# Nanobody mutations against a phage gp6-like head-tail connector protein

The target was a phage gp6-like head-tail connector protein from bacteria, possibly a single domain of it. The binder was a 124-residue nanobody.

Target sequence: MAHDYTDELKRKLNITWDDAATDARIADILAQAPDIIATRLGLPIPEGSTASDAIAADPEAHALLISYCYYAWNHAEDAFWQSYLMDVYTIQNRIAVDAFLEGGGFDAP

Starting nanobody: QVQLVESGGGLVQAGGSLRLSCAASGRAYRALIMGWFRQAPGKEREFVAAIGYYKGTTYYADSVKGRFTISRDNAKNTVYLQMNSLKPEDTAVYYCAAARIRRDVDNPESYDYWGQGTQVTVSS

A model of the two together, with the target as the first chain:
Amino acid sequence: MAHDYTDELKRKLNITWDDAATDARIADILAQAPDIIATRLGLPIPEGSTASDAIAADPEAHALLISYCYYAWNHAEDAFWQSYLMDVYTIQNRIAVDAFLEGGGFDAP
Amino acid sequence: QVQLVESGGGLVQAGGSLRLSCAASGRAYRALIMGWFRQAPGKEREFVAAIGYYKGTTYYADSVKGRFTISRDNAKNTVYLQMNSLKPEDTAVYYCAAARIRRDVDNPESYDYWGQGTQVTVSS
């Protein structure tokens, strides 16, 4: 089952009420945001898994996703990418190095 | 602090199956490699299987290839060992292990954290 970010995002947005329009808008954002973030970070997704699950397992990617969704809620995606440029770069580099080391790095068979 | 807790061991007839689980407790932890080792009485701890975090690359000792399958749920910080076609020589205490950085996956000294072990006994 793919990880569900709905309650966490509602807490970030200070949404304490239930209504169909709000739920639909959150669902629309969360339908695409994990794939957007995983792709931008170069986060590998294991066979049989999802971007949502891969991000949930990575605390920095998780935090980035929630922040992205906050900006998306406020129609400010372009500002997100500018504000988080260095965070994204740092996470991208960590993922690339860790994935290379997983395969054995320079000593890989 | 990371604690690894194994479960799923027990007594089983030869030819049978068991599924071991190992969960990391505490705060979120990303181990690049998680694996299983086993130790029979009077023998050194031997490598069984390991799995990578990002690509899910799997590694198996020759003695278990085709019979055992390692898998991993990164969101739950849990690794599994499905053991099929069990033989009496598979009898051992099975230990879960985790490493932050990949080194020689079949060397116990490559791993930073260890569980307490779970007994697997295969009767003839």
């Amino acid at each position: 089952m793919a990880h569900d970010y709905t309650d966490e995002l509602k807490r970030k947005l200070n949404i304490t009420w239930d209504d169909a329009a709000t739920d639909a808008r959150i669902a629309d954002i969360l339908a695409q945001a994990p794939d957007i973030i995983a792709t931008r970070l170069g986060l590998p997704i294991p066979e049989g898994s999802t971007a949502s699950d891969a991000i949930a397992a990575d605390p920095e990617a998780h935090a980035l996703l929630i922040s992205y969704c906050y900006y998306a809620w406020n129609h400010a995606e372009d500002a997100f990418w500018q504000s988080y440029l260095m965070d994204v770069y740092t996470i991208q580099n960590r993922i690339a190095v860790d994935a290379f080391l997983e395969g054995g790095g320079f000593d890989a068979p | 602090q990371v604690q690894l807790v194994e479960s799923g061991g027990g007594l089983v007839q030869a030819g049978g199956s068991l599924r071991l689980s190992c969960a990391a407790s505490g705060r979120a932890y990303r181990a690049l490699i998680m694996g299983w080792f086993r130790q029979a009485p009077g023998k050194e701890r031997e490598f069984v299987a390991a799995i990578g975090y990002y690509k899910g690359t799997t590694y198996y000792a020759d003695s278990v290839k085709g019979r055992f399958t390692i898998s991993r749920d990164n969101a739950k910080n849990t690794v599994y060992l499905q053991m099929n076609s069990l033989k009496p020589e598979d009898t051992a205490v099975y230990y879960c292990a985790a490493a932050r950085i990949r080194r020689d996956v079949d060397n116990p000294e490559s791993y930073d954290y260890w569980g307490q072990g779970t007994q697997v006994t295969v009767s003839s």

The site comprised helical stretches of the target around Asp53 to Glu60 and Arg94 to Gly103, together with nearby loop residues such as Pro44, Ser49 and Asp58. Numbering is sequential along each chain and follows no antibody scheme.

All structures and binding effects described here were computed, not observed. Each candidate was built from the current lead and compared with it. The first lead was the starting nanobody, which had no reliably predicted binding pose.

## I101V

I101V, in CDR3, ranked about level with the starting design and was not kept. It shortened a branched hydrophobic side chain by one carbon. Neither version could be placed reliably on the target, so no contacts could be compared.

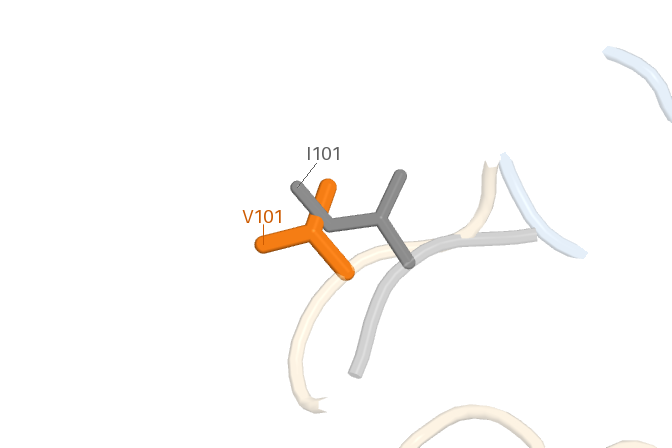
I101V is shown with the old side chain in gray and the new in orange; target residues, blue in these close-ups, are too distant to be drawn here. The close-ups each come from a single predicted structure, whose polar contacts are dashed; the discussion ignores those that don't recur across predictions.

## Y53L and T57R

The CDR2 pair Y53L and T57R ranked worse. An aromatic ring gave way to an aliphatic chain, and a small polar residue to a long cationic one. The pose remained uncertain, and the loss could not be assigned to either mutation.

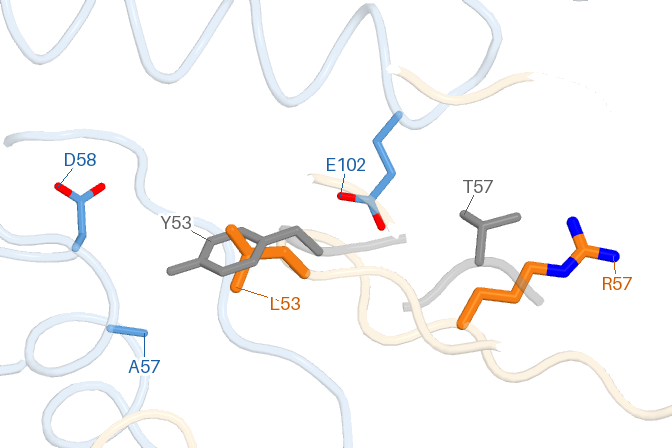
Y53L and T57R are shown with target Ala57, Asp58 and Glu102.

## I33F and Y53E

I33F in CDR1 with Y53E in CDR2 came out behind in the prediction. A new carboxylate might be unwelcome at this acidic site, but without a dependable pose, the larger Phe33 was an equally possible cause.

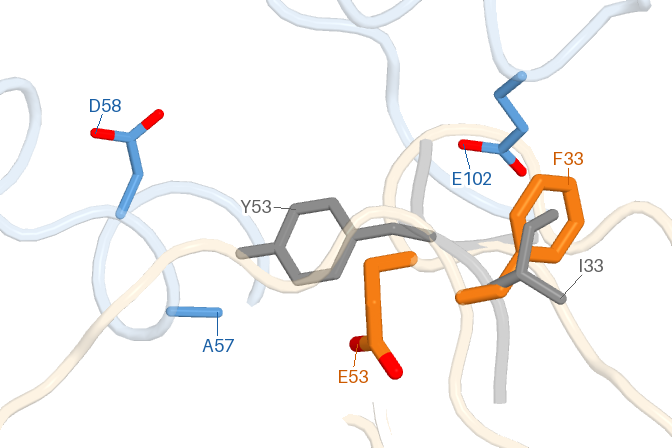
Y53E and I33F are shown with target Ala57, Asp58 and Glu102.

## Y53F

Y53F left the ranking essentially unchanged and was not adopted. Removing the hydroxyl from this CDR2 ring appeared to matter little while the nanobody lacked a settled pose.

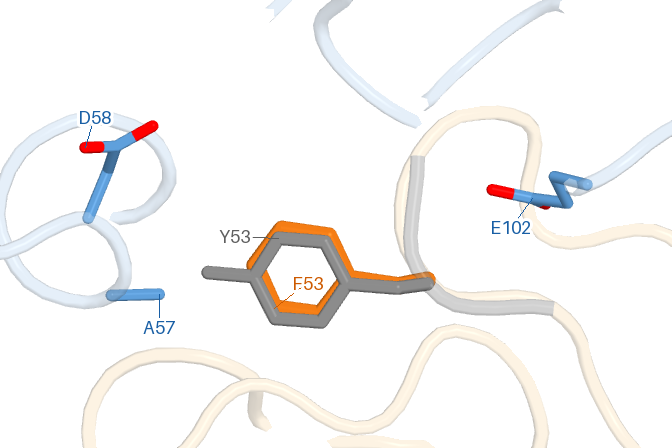
Y53F is shown with target Ala57, Asp58 and Glu102.

## L32H and R102L

L32H in CDR1 with R102L in CDR3 was inferior by the score. The pair made position 32 more polar and removed a positive charge from position 102. No trustworthy interface emerged to separate their effects.

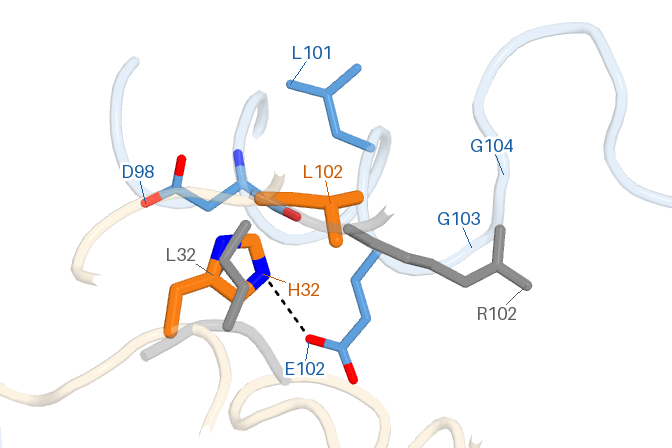
R102L and L32H are shown with target Asp98 and Leu101 to Gly104.

## L32K

L32K gave a predicted loss. Lysine could in principle pair with the target's acidic residues, but adding a charge at this CDR1 position did not resolve the pose.

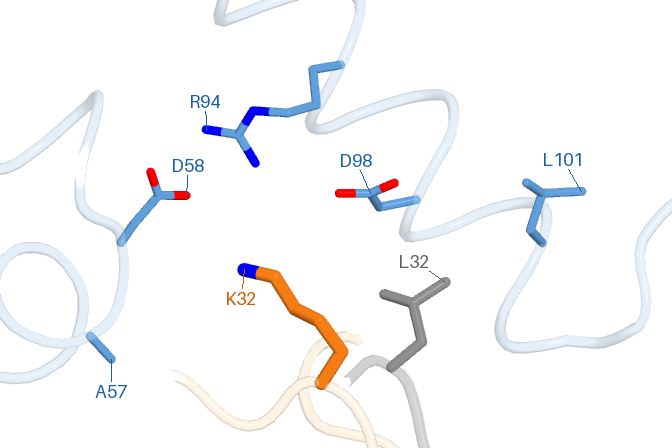
L32K is shown with target residues including Asp58, Arg94, Asp98 and Leu101.

## Y53S and G56E

Y53S with G56E ranked below the current lead. CDR2 lost a ring and exchanged a flexible glycine for an acid. Its placement stayed uncertain, leaving no contacts to explain the result.

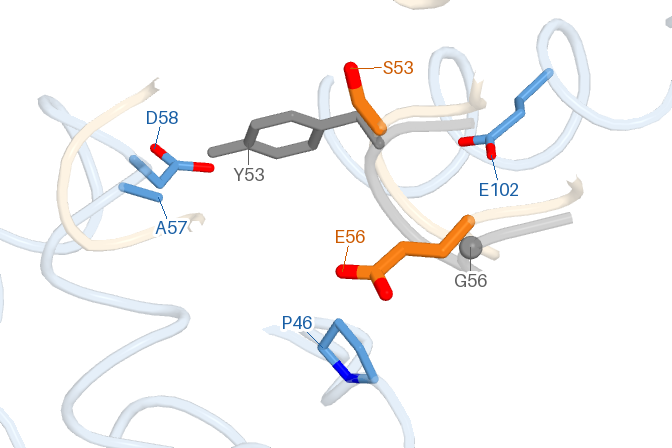
Y53S and G56E are shown with target Pro46, Ala57, Asp58 and Glu102.

## Y54W

Y54W came out behind in the prediction. The larger aromatic side chain in CDR2 yielded no reliable pose, so the cause remained unknown.

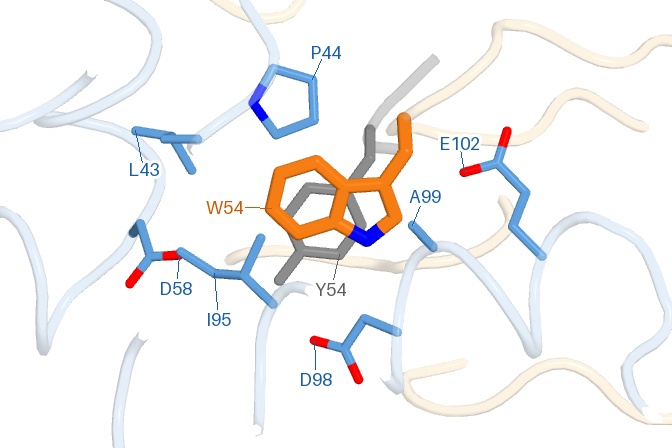
Y54W is shown with target residues including Pro44, Asp98, Ala99 and Glu102.

## L32G

L32G also ranked worse, leaving the starting design as the current lead. Glycine removed the side chain and may have loosened CDR1, though no dependable pose was available to check this.

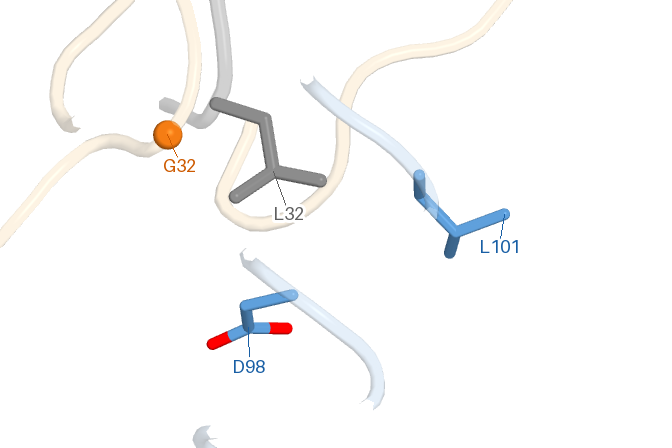
L32G is shown with target Asp98 and Leu101.

## Y29W and Y53R

Y29W in CDR1 with Y53R in CDR2 produced a large predicted gain and became the current lead. The nanobody now had a well-defined pose. Its Trp29 lay against target Asp58, Pro59 and Arg94, and its Arg53 formed a hydrogen bond to the backbone of target Ala57.

A broad indole ring suits the flat face of a proline and the long side chain of an arginine, while a guanidinium group can reach out and donate to a backbone carbonyl. Both features plausibly helped, but this candidate alone could not divide the credit.

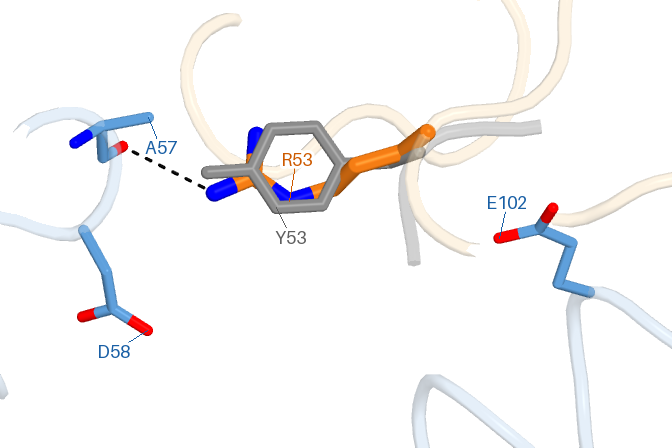
Y53R is shown with target Ala57, Asp58 and Glu102.

## L32V

L32V ranked better and was carried forward with Trp29 and Arg53. Binder Leu32 had rested against target Asp98, Leu101 and Glu102, and valine kept Asp98 and Glu102 while giving up Leu101. Elsewhere, binder Trp29 gained contact with target Glu60, and framework Asn74 with target Asp53. The shorter side chain may have let the nanobody settle more closely across the site.

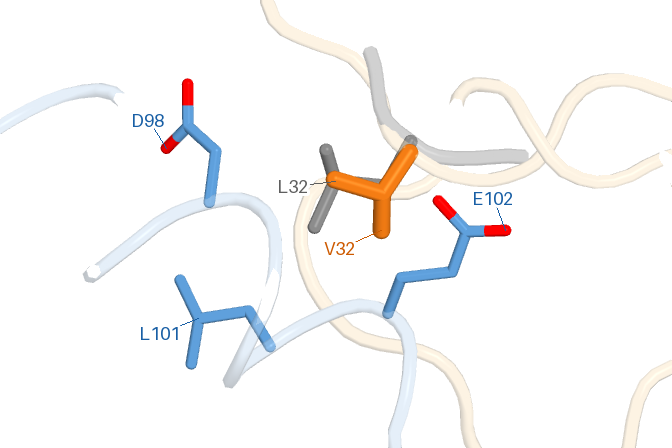
L32V is shown with target Asp98, Leu101 and Glu102.

## W29Y and V32A

Combining W29Y and V32A caused a large predicted loss. In the current lead, these CDR1 positions covered target Asp58 to Glu60, Arg94, Asp98 and Glu102. With both side chains smaller, the pose became unreliable again. Reduced packing was a likely reason, although the share of each mutation was unclear.

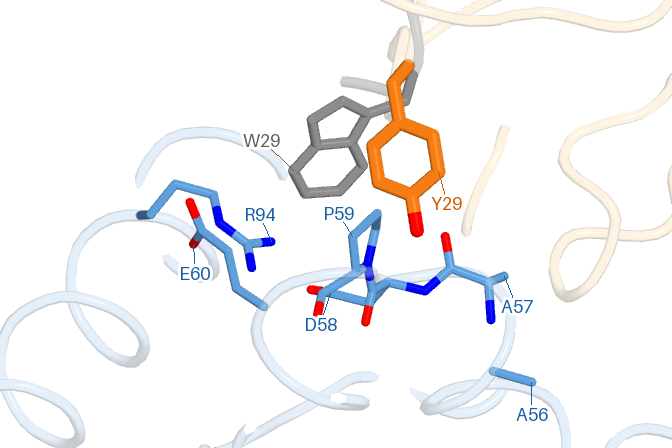
W29Y is shown with the variant laid onto the earlier design's pose, beside target Ala56 to Glu60 and Arg94.

## W29Y

W29Y alone ranked far worse. Binder Tyr29 still touched target Pro59 and made a hydrogen bond to the Ala57 backbone, but it lost the tryptophan's packing against Asp58, Glu60 and Arg94.

Other contacts shifted too. Binder Tyr54 left target Ala99, reached Leu43 and formed a hydrogen bond to Asp98, while the framework lost contacts with target Ser49 and Asp53 and gained one with Ala57. The new interactions apparently could not replace the indole's broad coverage.

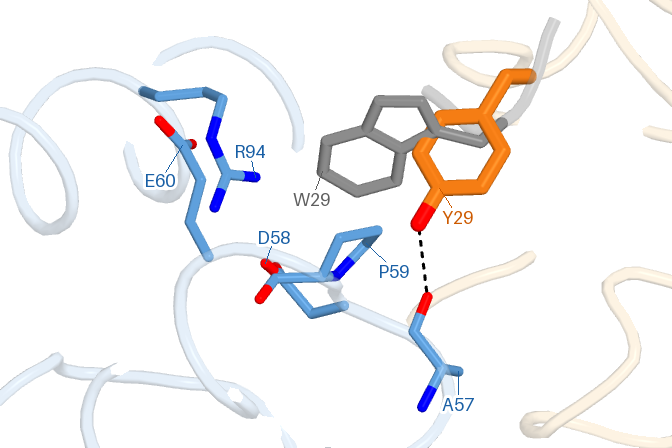
W29Y is shown with target Ala57 to Glu60 and Arg94.

## Y54V

Y54V was markedly inferior by the score. Like tyrosine, binder Val54 contacted target Pro44, Asp98, Ala99 and Glu102 and kept a main-chain hydrogen bond to Glu102, so its own partners did not explain the drop.

Binder Arg53, however, lost its bond to the target Ala57 backbone. It formed a salt bridge with target Asp98 but also came near the like charge of Arg94, and binder Val32 picked up target Leu101. The tyrosine ring may have filled its space better and helped keep Arg53 oriented.

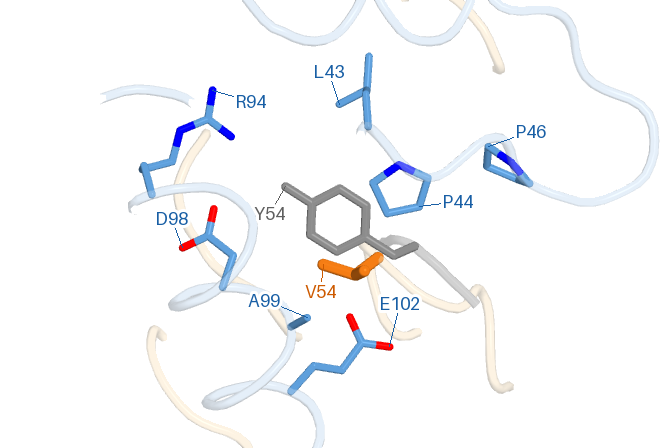
Y54V is shown with target residues including Pro44, Arg94, Asp98, Ala99 and Glu102.

## R53K and R102I

R53K with R102I came out far behind in the prediction. Binder Lys53 preserved the charge and the main-chain bond to target Glu102, but not the bond to the Ala57 backbone. Binder Ile102 still lay against target Glu102, yet lost the arginine's hydrogen bonds to the backbone of Leu101, Glu102 and Gly103.

In the framework, Asn77 gained packing on target Ala57 and Asn74 left target Ser49. The missing hydrogen bonds probably contributed, but neither mutation could be singled out.

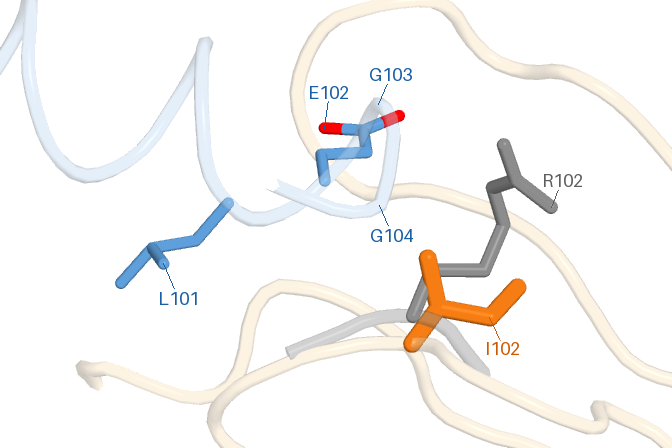
R102I is shown with target Leu101 to Gly104.

## R53I

R53I on its own gave a large predicted loss. Binder Ile53 retained the main-chain bond to target Glu102, but its hydrocarbon side chain could not donate to the Ala57 backbone. A new contact between binder Lys55 and target Glu102 did not compensate. This suggested that the reach and hydrogen bonding of Arg53 mattered in their own right.

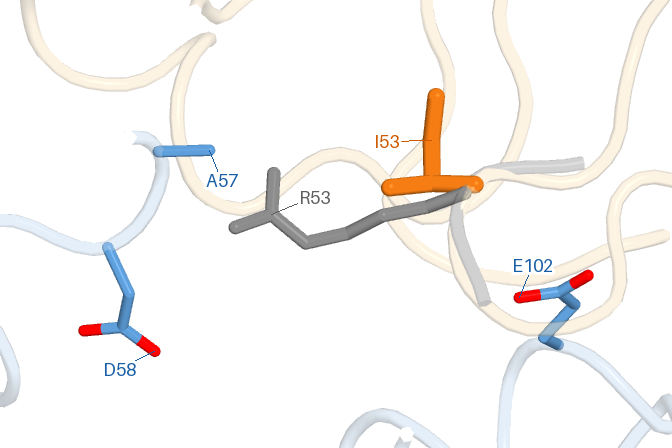
R53I is shown with target Ala57, Asp58 and Glu102.

## V32T and R102A

V32T with R102A ranked much worse. Binder Thr32, similar to valine in shape but more polar, kept the contacts with target Asp98 and Glu102. Binder Ala102 retained the main-chain bond to target Leu101 and packing on Glu102, but lost the side-chain bonds to the Glu102 and Gly103 backbone.

Binder Arg103 gained a salt bridge with target Asp107, while framework Asn74 left target Asp53. The lost arginine bonds offered the more visible explanation, though a cost from threonine could not be excluded.

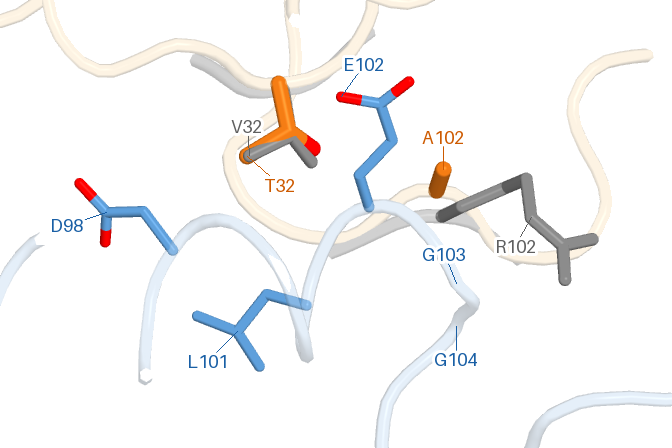
R102A and V32T are shown with target Asp98 and Leu101 to Gly104.

## The final design: Y29W, L32V and Y53R

The best design overall carried Y29W, L32V and Y53R. It ranked far better than the starting nanobody, and its interface was predicted with confidence.

Final sequence: QVQLVESGGGLVQAGGSLRLSCAASGRAWRAVIMGWFRQAPGKEREFVAAIGRYKGTTYYADSVKGRFTISRDNAKNTVYLQMNSLKPEDTAVYYCAAARIRRDVDNPESYDYWGQGTQVTVSS

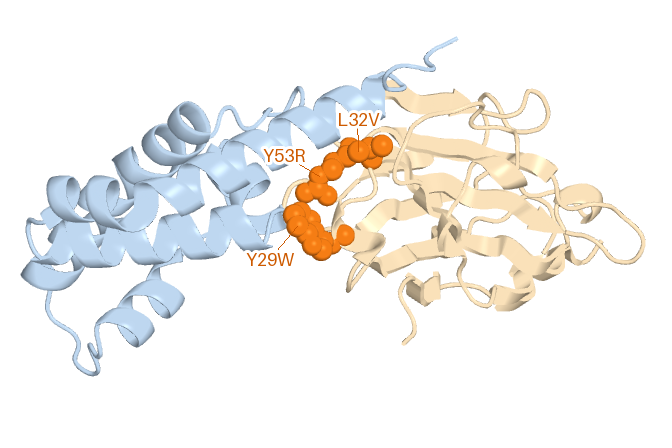
The whole final complex is shown with the target in pale blue, the binder in pale orange and the side chains that differ from the start as orange spheres.

## What the predictions favored at this site

The predictions favored tryptophan at binder position 29, spread over target Asp58, Pro59, Glu60 and Arg94, and arginine at 53, bonded to the target Ala57 backbone. They also favored tyrosine at 54, against target Pro44, Asp98, Ala99 and Glu102, and a compact valine at 32, against Asp98 and Glu102. Binder Arg102 appeared useful for bonding to the backbone at the end of the target's helix, although it was never mutated alone.

Supporting contacts, whose value was not established, included salt bridges from binder Arg30 and Arg100 to target Asp98, packing of binder Ile101 on target Leu101, and framework Asn74, Ala75 and Asn77 along target Ser49, Asp53 and Ala57.

The predictions argued against shrinking the aromatic side chains at 29 and 54 or replacing the arginines at 53 and 102 with hydrophobic residues. Although the site was acidic, new salt bridges did not rescue candidates that had lost hydrogen bonds to the target backbone. The favored design combined those bonds with broad aromatic packing.